Scientist: The target is a short-chain dehydrogenase from Hypocreales, possibly just one domain of it. The site is a largely helical surface, and the binder is an antibody Fv with a heavy chain (HC) and a light chain (LC).

Target: MPGISPIVLILGAGPKVGLPTAKAFASRGYKVAVAARSLNEADSTDSQLNIKSDFANPDDVVNAFVKVKRELGIPSVVIYNGMS

Starting binder: VH: EVQLVESGGGLVQPGGSLRLSCAASGFTSDIYEMHWVRQAPGKGLEWVASIITDISLPSYADSVKGRFTISADTSKNTAYLQMNSLRAEDTAVYYCARSDYDSEGKLFGGMEYWGQGTLVTVSS VL: DIQMTQSPSSLSASVGDRVTITCRASQSIYNYLAWYQQKPGKAPKLLIYSASSLQSGVPSRFSGSRSGTDFTLTISSLQPEDFATYYCQQYYLFPYTFGQGTKVEIK

Backbone model:
């Protein structure tokens, strides 16, 4: 379908796994959102939405989903890179 | 015509439990946020809990964490609020409210639909 | 948690007056701000979402605006049916929070 990009939300985006995963999905045409503790939201780009999150706080998980839904739409893929 | 109807309110002693229901009808979307908002007599609105129904993730106000549980049964178009260990300060009218997503998957924002409320009184 | 400080807590105005109610967020919430009207004995009714977008069916005399973390609800010409309490609410981050409310009384 033209004009519809699939959306991935990556929860826990460390430089060794999460960020390379983000780049791989972006190269396949996904809109990418990344949620992690060390992210700077001001560094978001047209290709990657950054969400500062600390998964020790359950509201940060819920808030990551809310931000993705608002900014990008409903994600078709959700990836957990870390659990508390 | 869309409608939300709360039920299950009543009089209960401190330490007791109640389960509130919010029955939805006339809605066409299965993807929404459901909210419980309460208002103590003569006071303002207080958000209590929400659930994002497509991922079944809840969030709670600090004042109710560990005592209240929000859930939704999308097959019955009904949301629930299980209230345990009730206290006098939980006395309020409890409203359910709903926020729908648009066809592009974005939340419109705000609580678009409200029920008329159900009264919970916690008194010895 | 994001605190919403609403002012004034009450006001009196005459039919035809321009009424302004303000709400300040304790941190940036961008445009994720809603305004509600509540009449005695009734459920709240959504007026404004996304800080400035008018909900369907709401009279055009109602408007919302944002400047940074300061938000304003304006009623351009107060009508008798506008006697109510008005609440702002942020929906940027859980936990969601409401302002304390502003009671508008018609003189």
């Amino acid at each position: 379908m033209p004009g519809i990009s699939p959306i991935v939300l990556i929860l826990g985006a460390g430089p060794k796994v999460g960020l390379p995963t983000a780049k791989a999905f972006a190269s396949r045409g996904y809109k990418v959102a990344v949620a992690a503790r060390s992210l700077n939201e001001a560094d978001s780009t047209d290709s990657q939405l950054n969400i500062k999150s600390d998964f020790a706080n359950p509201d940060d998980v819920v808030n990551a989903f809310v931000k993705v839904k608002r900014e990008l739409g409903i994600p078709s893929v959700v990836i957990y890179n870390g659990m508390s | 015509e869309v409608q939300l109807v709360e039920s299950g309110g009543g009089l209960v002693q401190p330490g007791g439990s109640l389960r509130l229901s919010c029955a939805a009808s006339g809605f066409t979307s299965d993807i929404y946020e459901m909210h419980w908002v309460r208002q103590a007599p003569g006071k303002g609105l207080e958000w209590v809990a929400s659930i994002i129904t497509d991922i079944s993730l809840p969030s709670y106000a600090d004042s109710v964490k560990g005592r209240f549980t929000i859930s939704a049964d999308t097959s019955k178009n009904t949301a629930y609020l299980q209230m345990n260990s009730l206290r006098a300060e939980d006395t309020a009218v409890y409203y359910c409210a709903r926020s729908d997503y648009d066809s592009e998957g974005k939340l419109f924002g705000g609580m678009e639909y409200w029920g008329q409320g159900t009264l919970v009184t916690v008194s010895s | 948690d994001i605190q919403m400080t609403q002012s004034p807590s009450s006001l009196s105005a005459s039919v035809g007056d321009r009424v302004t109610i303000t709400c300040r967020a304790s941190q940036s919430i961008y445009n994720y701000l809603a305004w509600y009207q509540q009449k005695p004995g009734k459920a709240p009714k959504l007026l404004i979402y996304s800080a400035s977008s008018l909900q369907s069916g709401v009279p055009s005399r109602f408007s919302g605006s944002r400047s940074g973390t300061d938000f304003t609800l304006t009623i351009s010409s107060l009508q008798p049916e506008d006697f109510a309490t008005y609440y702002c609410q942020q929906y940027y981050l859980f936990p969601y929070t409401f302002g304390q409310g502003t009671k508008v009384e018609i003189k």

Colleague: Every structure and outcome here is computed, and none is measured. Numbering runs sequentially along each chain, with no antibody scheme.

Scientist: Take HC Y101E with LC F94L. Tyr101 rests against target Lys69, while Phe94 covers target Val62, Asn63 and Val66 and makes a backbone hydrogen bond to Asn63. Might this variant be expected to bind more poorly than the start?

Colleague: Yes, poorer binding is expected, and no reliable pose emerges. Either ring may supply surface that its smaller replacement cannot.

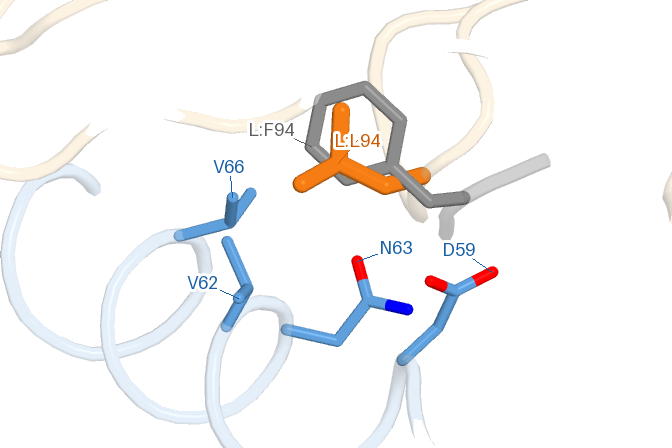
LC F94L beside target Asp59, Val62, Asn63 and Val66, with the old side chain gray, the new one orange and target residues blue. Each close-up shows one of several predicted models, with close polar atoms joined by dashes; a bond that most other predictions lack is treated as absent in the text.

Scientist: Next come HC I55L and L107K with LC Y32L and Y92R. Ile55 contacts target Phe65, and Leu107 has no stable partner. Tyr32 meets target Arg70 and Glu71, and Tyr92 meets Lys67 and Arg70. Is the predicted hold firmer?

Colleague: No, far less firm, with no dependable placement. Adding positive charge near a basic patch could hurt, though no single change can be blamed.

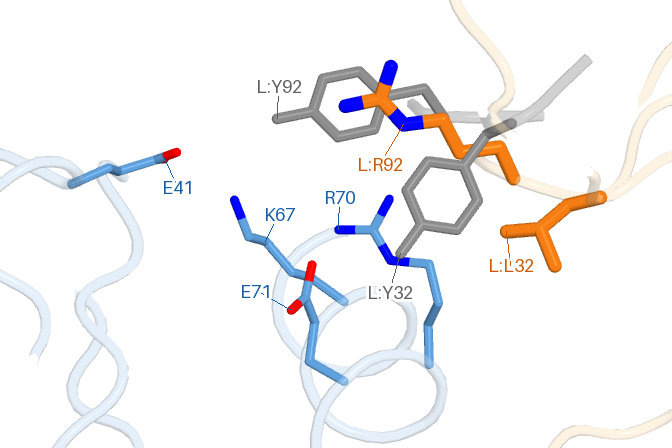
LC Y92R and Y32L near target Glu41, Lys67, Arg70 and Glu71.

Scientist: HC Pro58 grazes target Val62, and LC Tyr96 grazes Val66 and Arg70. Does HC P58W with LC Y96W enhance predicted binding?

Colleague: No, it is essentially unaltered. Trp58 still only brushes Val62, Trp96 finds no lasting contact, and HC Ile52 loses its packing on Val62. The extra bulk apparently fills nothing useful.

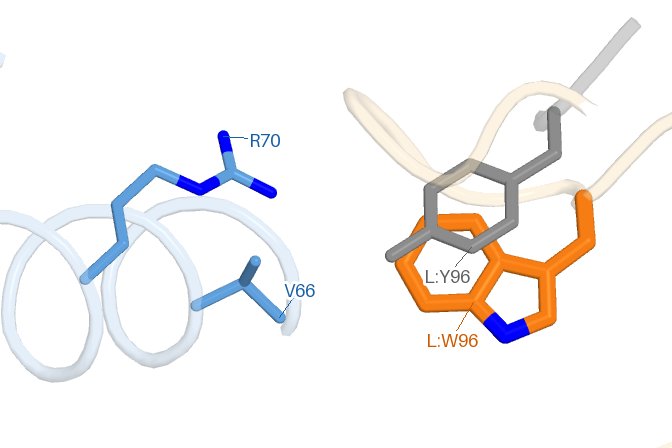
LC Y96W near target Val66 and Arg70.

Scientist: LC Tyr92 lies against target Lys67, with a backbone hydrogen bond to Arg70. True or false: LC Y92D would cost predicted binding.

Colleague: False; it is retained. Asp92 loses the packing but keeps the bond, which needs no ring. New contacts may compensate: HC Ile52 and Leu107 reach target Val66 and Arg70, and LC Tyr30 bonds to Glu41. The start remains the current lead.

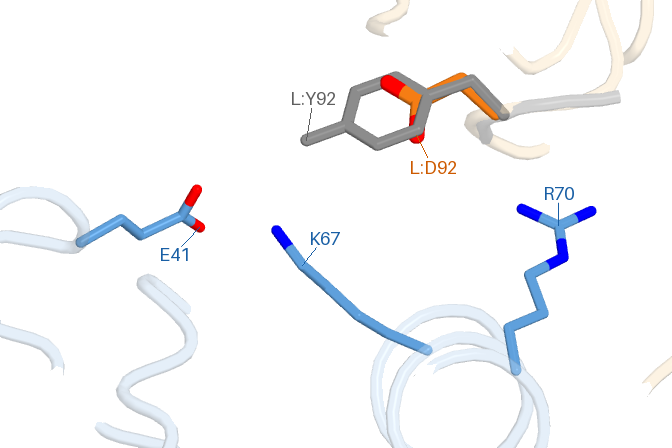
LC Y92D near target Glu41, Lys67 and Arg70.

Scientist: HC Leu107 has no regular contact, while LC Tyr32 leans on target Arg70 and hydrogen-bonds to Glu71. Might HC L107R with LC Y32K be expected to bind more poorly?

Colleague: Yes, much more poorly, without a credible pose. Both add positive charge, which Arg70 and the neighboring lysines plausibly repel.

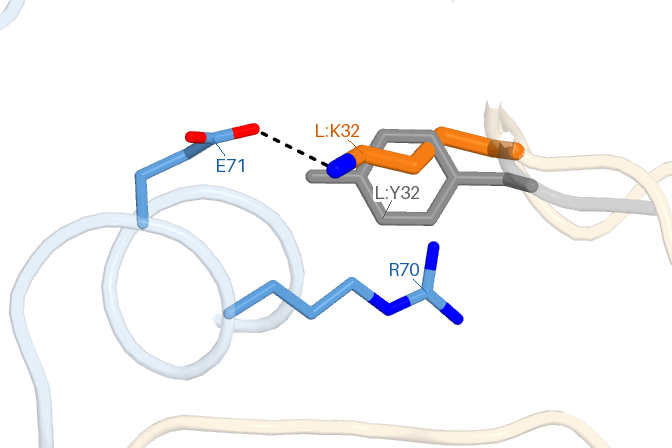
LC Y32K beside target Arg70 and Glu71.

Scientist: Consider HC S29L, I52S, G105E and K106Y. Ser29 has no stable contact, and Ile52 sits on target Val62. Gly105 skims target Lys69, Gly73 and Ile74, and Lys106 skims Lys69 through Glu71. I'm curious whether the modelled grip tightens.

Colleague: No, it is far looser, and the placement is uncertain. Serine gives up hydrophobic surface and replacing glycine may strain CDR-H3, but these effects can't be separated.

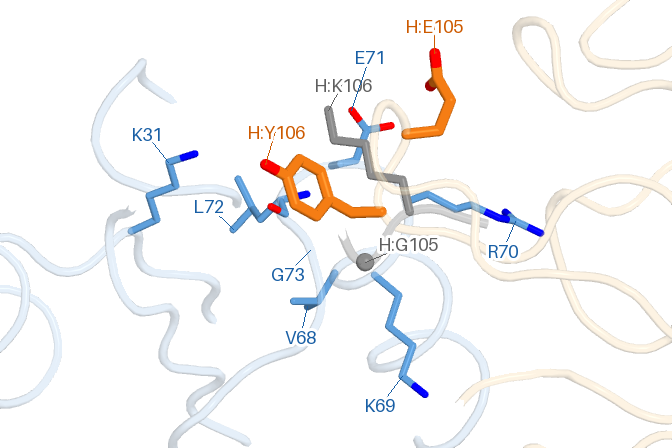
HC K106Y and G105E overlaid on the earlier pose, near target Lys69, Arg70, Glu71 and Gly73.

Scientist: HC Ser59, in CDR-H2, hydrogen-bonds to target Asp59. Does HC S59Y enhance predicted binding?

Colleague: No, it reduces it sharply, leaving no trustworthy pose. This lone change suggests a space suited to a short polar side chain and too tight for a ring.

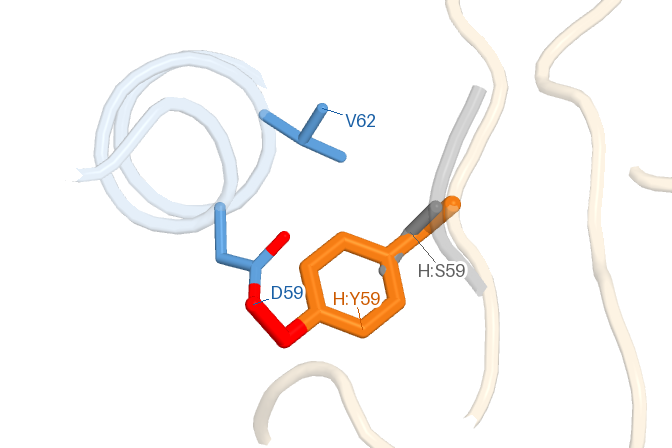
HC S59Y beside target Asp59 and Val62.

Scientist: HC Lys106 lightly touches target Lys69, Arg70 and Glu71, and HC Leu107 has no fixed partner. True or false: HC K106R with L107G would cost predicted binding.

Colleague: False; it holds about level. Arg106 brushes Lys69 and Arg70, and Gly107 makes no lasting contact. The charge is conserved, and neither side chain seems to contribute much in this design.

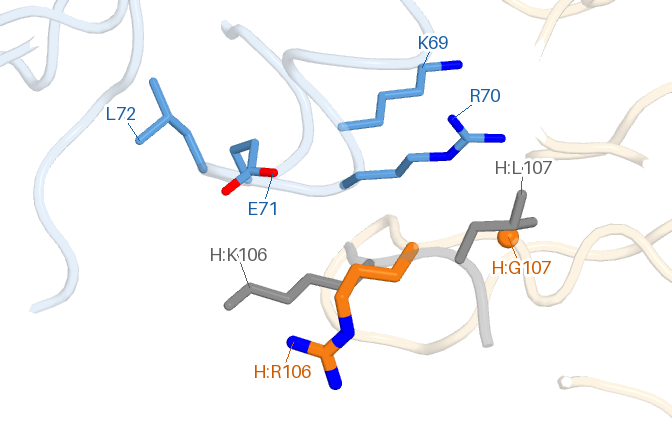
HC K106R and L107G near target Lys69, Arg70, Glu71 and Leu72.

Scientist: LC Leu93, in CDR-L3, rests on target Asn63. Might LC L93R be expected to bind more poorly?

Colleague: No; it should bind better, and it becomes the current lead. Arg93 forms a salt bridge with target Asp60, so positive charge seems to suit this acidic end of the helix. HC Ile52 also gains packing on target Val66 and Lys69, and HC Tyr101 on Ile74.

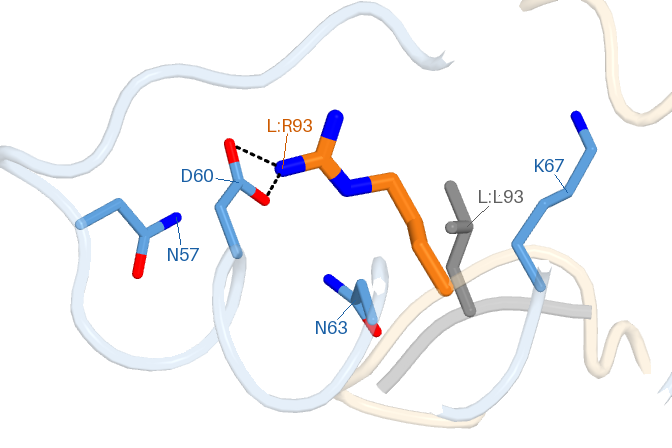
LC L93R among target Asn57, Asp60, Asn63 and Lys67.

Scientist: HC Asp54 has a salt bridge with target Lys69. LC Tyr32 now contacts target Lys67, Arg70 and Glu71. Would HC D54E with LC Y32E hold more firmly than the current lead?

Colleague: No, the prediction is far weaker, with no settled pose. Acids beside basic residues look reasonable, so the contacts don't explain it.

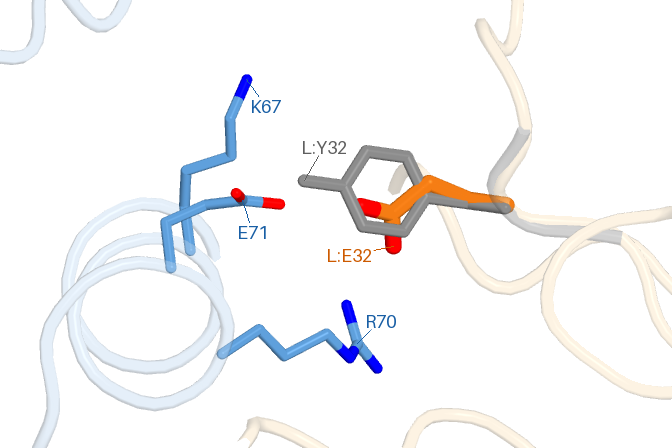
LC Y32E overlaid on the earlier pose, near target Lys67, Arg70 and Glu71.

Scientist: HC Ile55 lies against target Phe65, and LC Tyr30 just reaches target Glu41. Does HC I55P with LC Y30G enhance predicted binding?

Colleague: Yes, and both carry forward into the current lead. Pro55 keeps the Phe65 contact, while Gly30 has no stable partner. HC Asp54 trades its salt bridge with target Lys69 for a backbone hydrogen bond, and HC Ile52 leaves Lys69. Proline may steady CDR-H2, although its share isn't isolated.

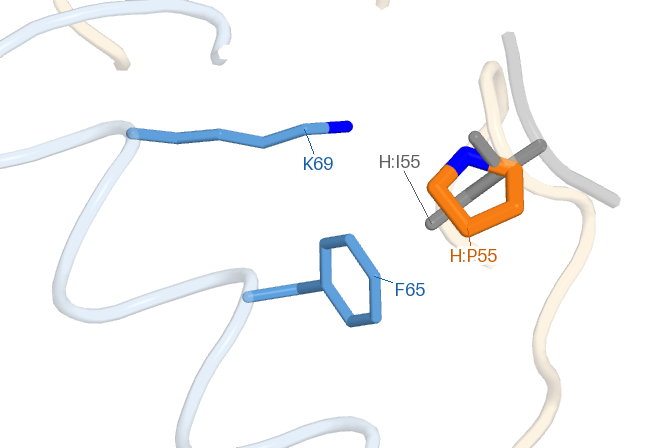
HC I55P beside target Phe65 and Lys69.

Scientist: HC Glu33, in CDR-H1, only grazes target Val66 and Arg70. True or false: HC E33Q would cost predicted binding.

Colleague: True, a great deal. The binder adopts a different pose, where Gln33 has no consistent contact. Perhaps, in this design, attraction between Glu33 and Arg70 helps orient the antibody.

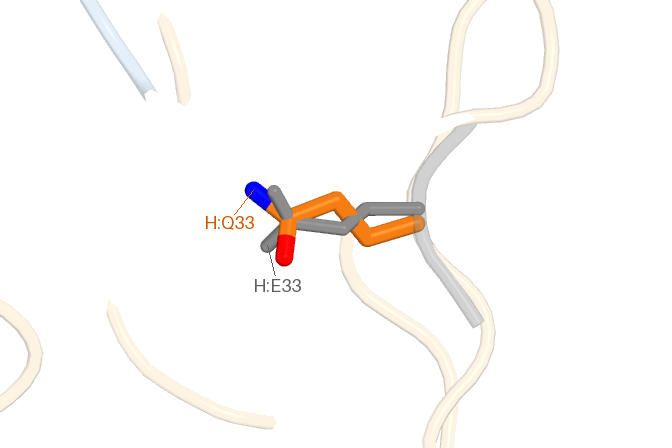
HC E33Q with the old binder overlaid on the new pose, and no target residue near enough to draw.

Scientist: HC Pro55 sits on target Phe65, and LC Arg93 pairs with target Asp60. Might HC P55V with LC R93K be expected to bind more poorly?

Colleague: Yes, far poorer binding is expected. Val55 still meets Phe65, but Lys93 settles on target Asn63 without the salt bridge. LC Tyr91 loses packing on target Arg70 and LC Tyr96 its hydrogen bond there, while HC Asp54 reverts to its salt bridge. Arginine's reach or proline's rigidity could matter.

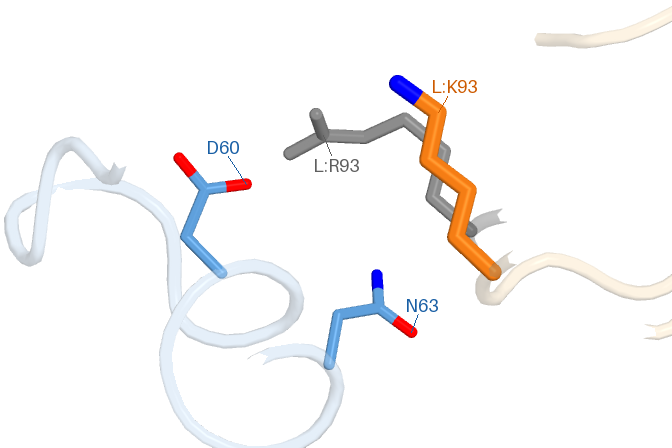
LC R93K near target Asp60 and Asn63.

Scientist: HC Glu33 is marginally in touch with target Val66 and Arg70, as HC Pro58 is with Val62. Does HC E33P with P58K give a firmer modelled hold?

Colleague: No, a much weaker one, with no convincing pose. Losing the acid may matter, and adding one proline while removing another could reshape the loops.

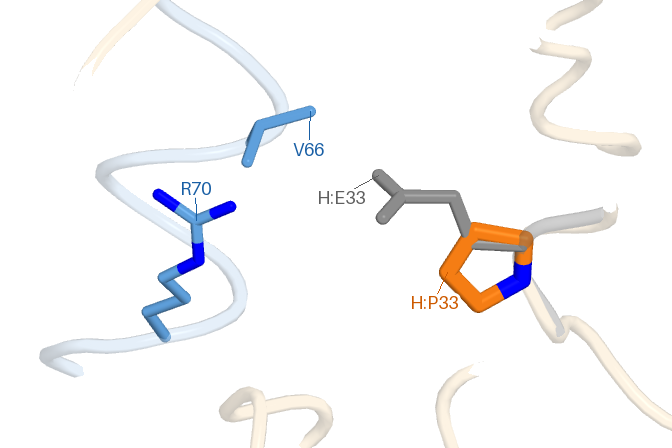
HC E33P overlaid on the earlier pose, near target Val66 and Arg70.

Scientist: Now take HC E33Q with LC G30Y, Y32E and Y92E. Glu33 skims target Val66 and Arg70, and Gly30 has no partner. Tyr32 contacts target Arg70 and Glu71, and Tyr92 now hydrogen-bonds to Glu41. Does this variant enhance predicted binding?

Colleague: Yes, and it becomes the current lead. Glu32 forms salt bridges with target Lys67 and Arg70. Glu92 pairs with Lys67 too and makes a backbone hydrogen bond to Asn63. Tyr30 rests on Glu41, Gln33 brushes Val66, and HC Lys65 gains a salt bridge with target Asp59.

There are costs: both new glutamates approach target Glu41, Glu32 nears Glu71, and a few contacts elsewhere disappear. E33Q and Y32E each appeared in much weaker variants, so context matters. The LC acids may take over the attraction HC Glu33 supplied.

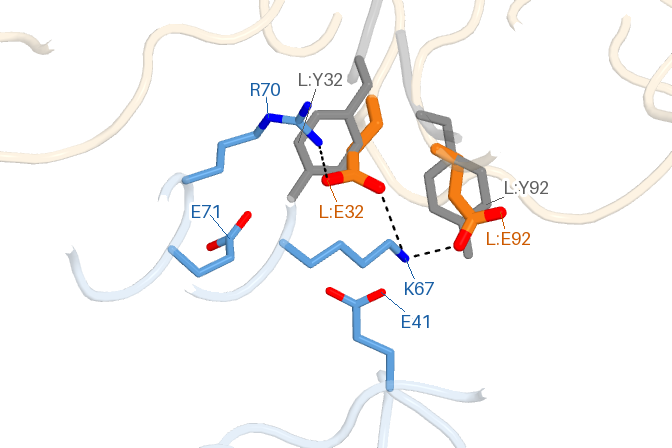
LC Y32E and Y92E among target Glu41, Lys67, Arg70 and Glu71.

Scientist: HC Ile31 contacts target Ile74, HC Ser59 bonds to Asp59, and HC Leu107 now packs against Lys69 with a backbone hydrogen bond. LC Phe94 spans target Asp59, Val62, Asn63 and Val66. True or false: HC I31V, S59E and L107N with LC F94L would cost predicted binding.

Colleague: True, heavily, and no reliable pose remains. Glu59 would face another acid, and the other changes trim hydrophobic surface, so several causes are plausible.

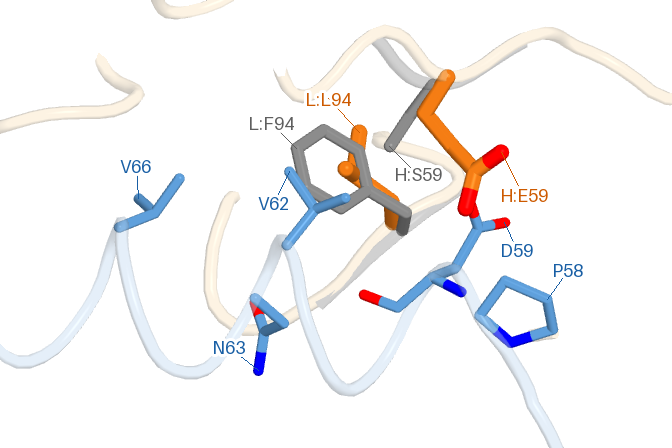
LC F94L and HC S59E overlaid on the earlier pose, near target Asp59, Val62, Asn63 and Val66.

Scientist: HC Pro55 touches target Phe65, and HC Ser59 bonds to target Asp59. Might HC P55N with S59M be expected to bind more poorly?

Colleague: Yes, far more poorly. Polar Asn55 leaves Phe65, and Met59 lies against Asp59 and Val62 without the hydrogen bond. Despite some new contacts, HC Ile31 loses target Ile74, and HC Asp54 and Tyr101 lose their links to Lys69. The heavy chain probably seats less well.

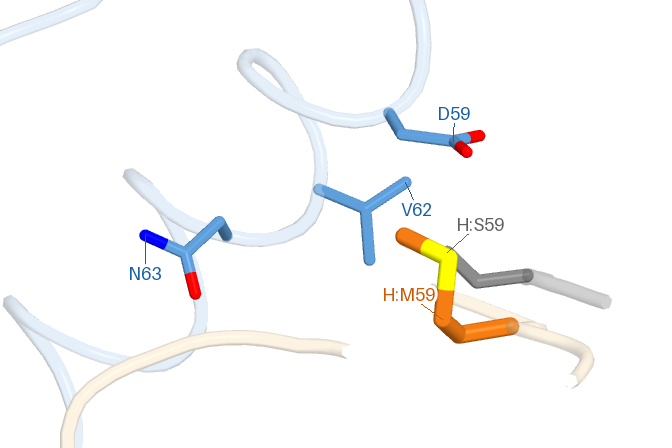
HC S59M beside target Asp59, Val62 and Asn63.

Scientist: Which design comes out best?

Colleague: The one carrying HC E33Q and I55P with LC Y32E, Y92E and L93R, with LC Tyr30 restored. It is predicted to bind far better than the start, though its modelled interface is only moderately certain.

Its sequence: VH: EVQLVESGGGLVQPGGSLRLSCAASGFTSDIYQMHWVRQAPGKGLEWVASIITDPSLPSYADSVKGRFTISADTSKNTAYLQMNSLRAEDTAVYYCARSDYDSEGKLFGGMEYWGQGTLVTVSS VL: DIQMTQSPSSLSASVGDRVTITCRASQSIYNELAWYQQKPGKAPKLLIYSASSLQSGVPSRFSGSRSGTDFTLTISSLQPEDFATYYCQQYERFPYTFGQGTKVEIK

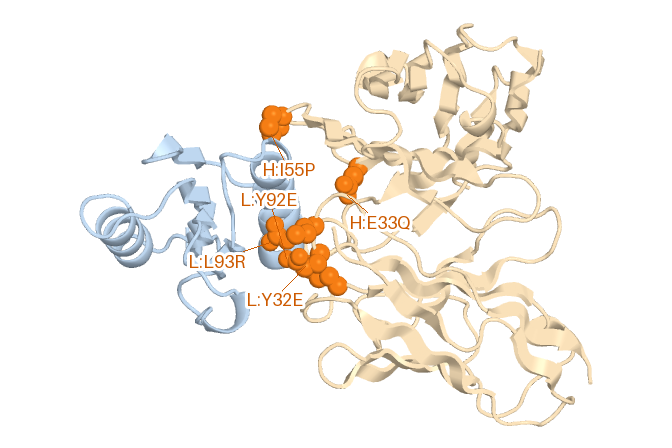
The whole final complex, with the target pale blue, the binder pale orange and side chains that differ from the start as orange spheres.

Scientist: So what does this target want?

Colleague: The predictions favor matching charge locally along the helix. At its acidic end, that means arginine at LC 93 for target Asp60 and a small serine at HC 59 for target Asp59. At the basic patch of target Lys67 and Arg70, they favor glutamates at LC 32 and 92, supported only as part of a combination.

They also favor nonpolar cover: HC Ile52, Pro55 and Leu57 over target Val62, Phe65 and Val66, LC Phe94 over Val62 and Val66, and HC Ile31 and Tyr101 against Ile74. They argue against larger residues at HC 59, extra positive charge facing the basic patch, and removing the acid at HC 33 with nothing to compensate.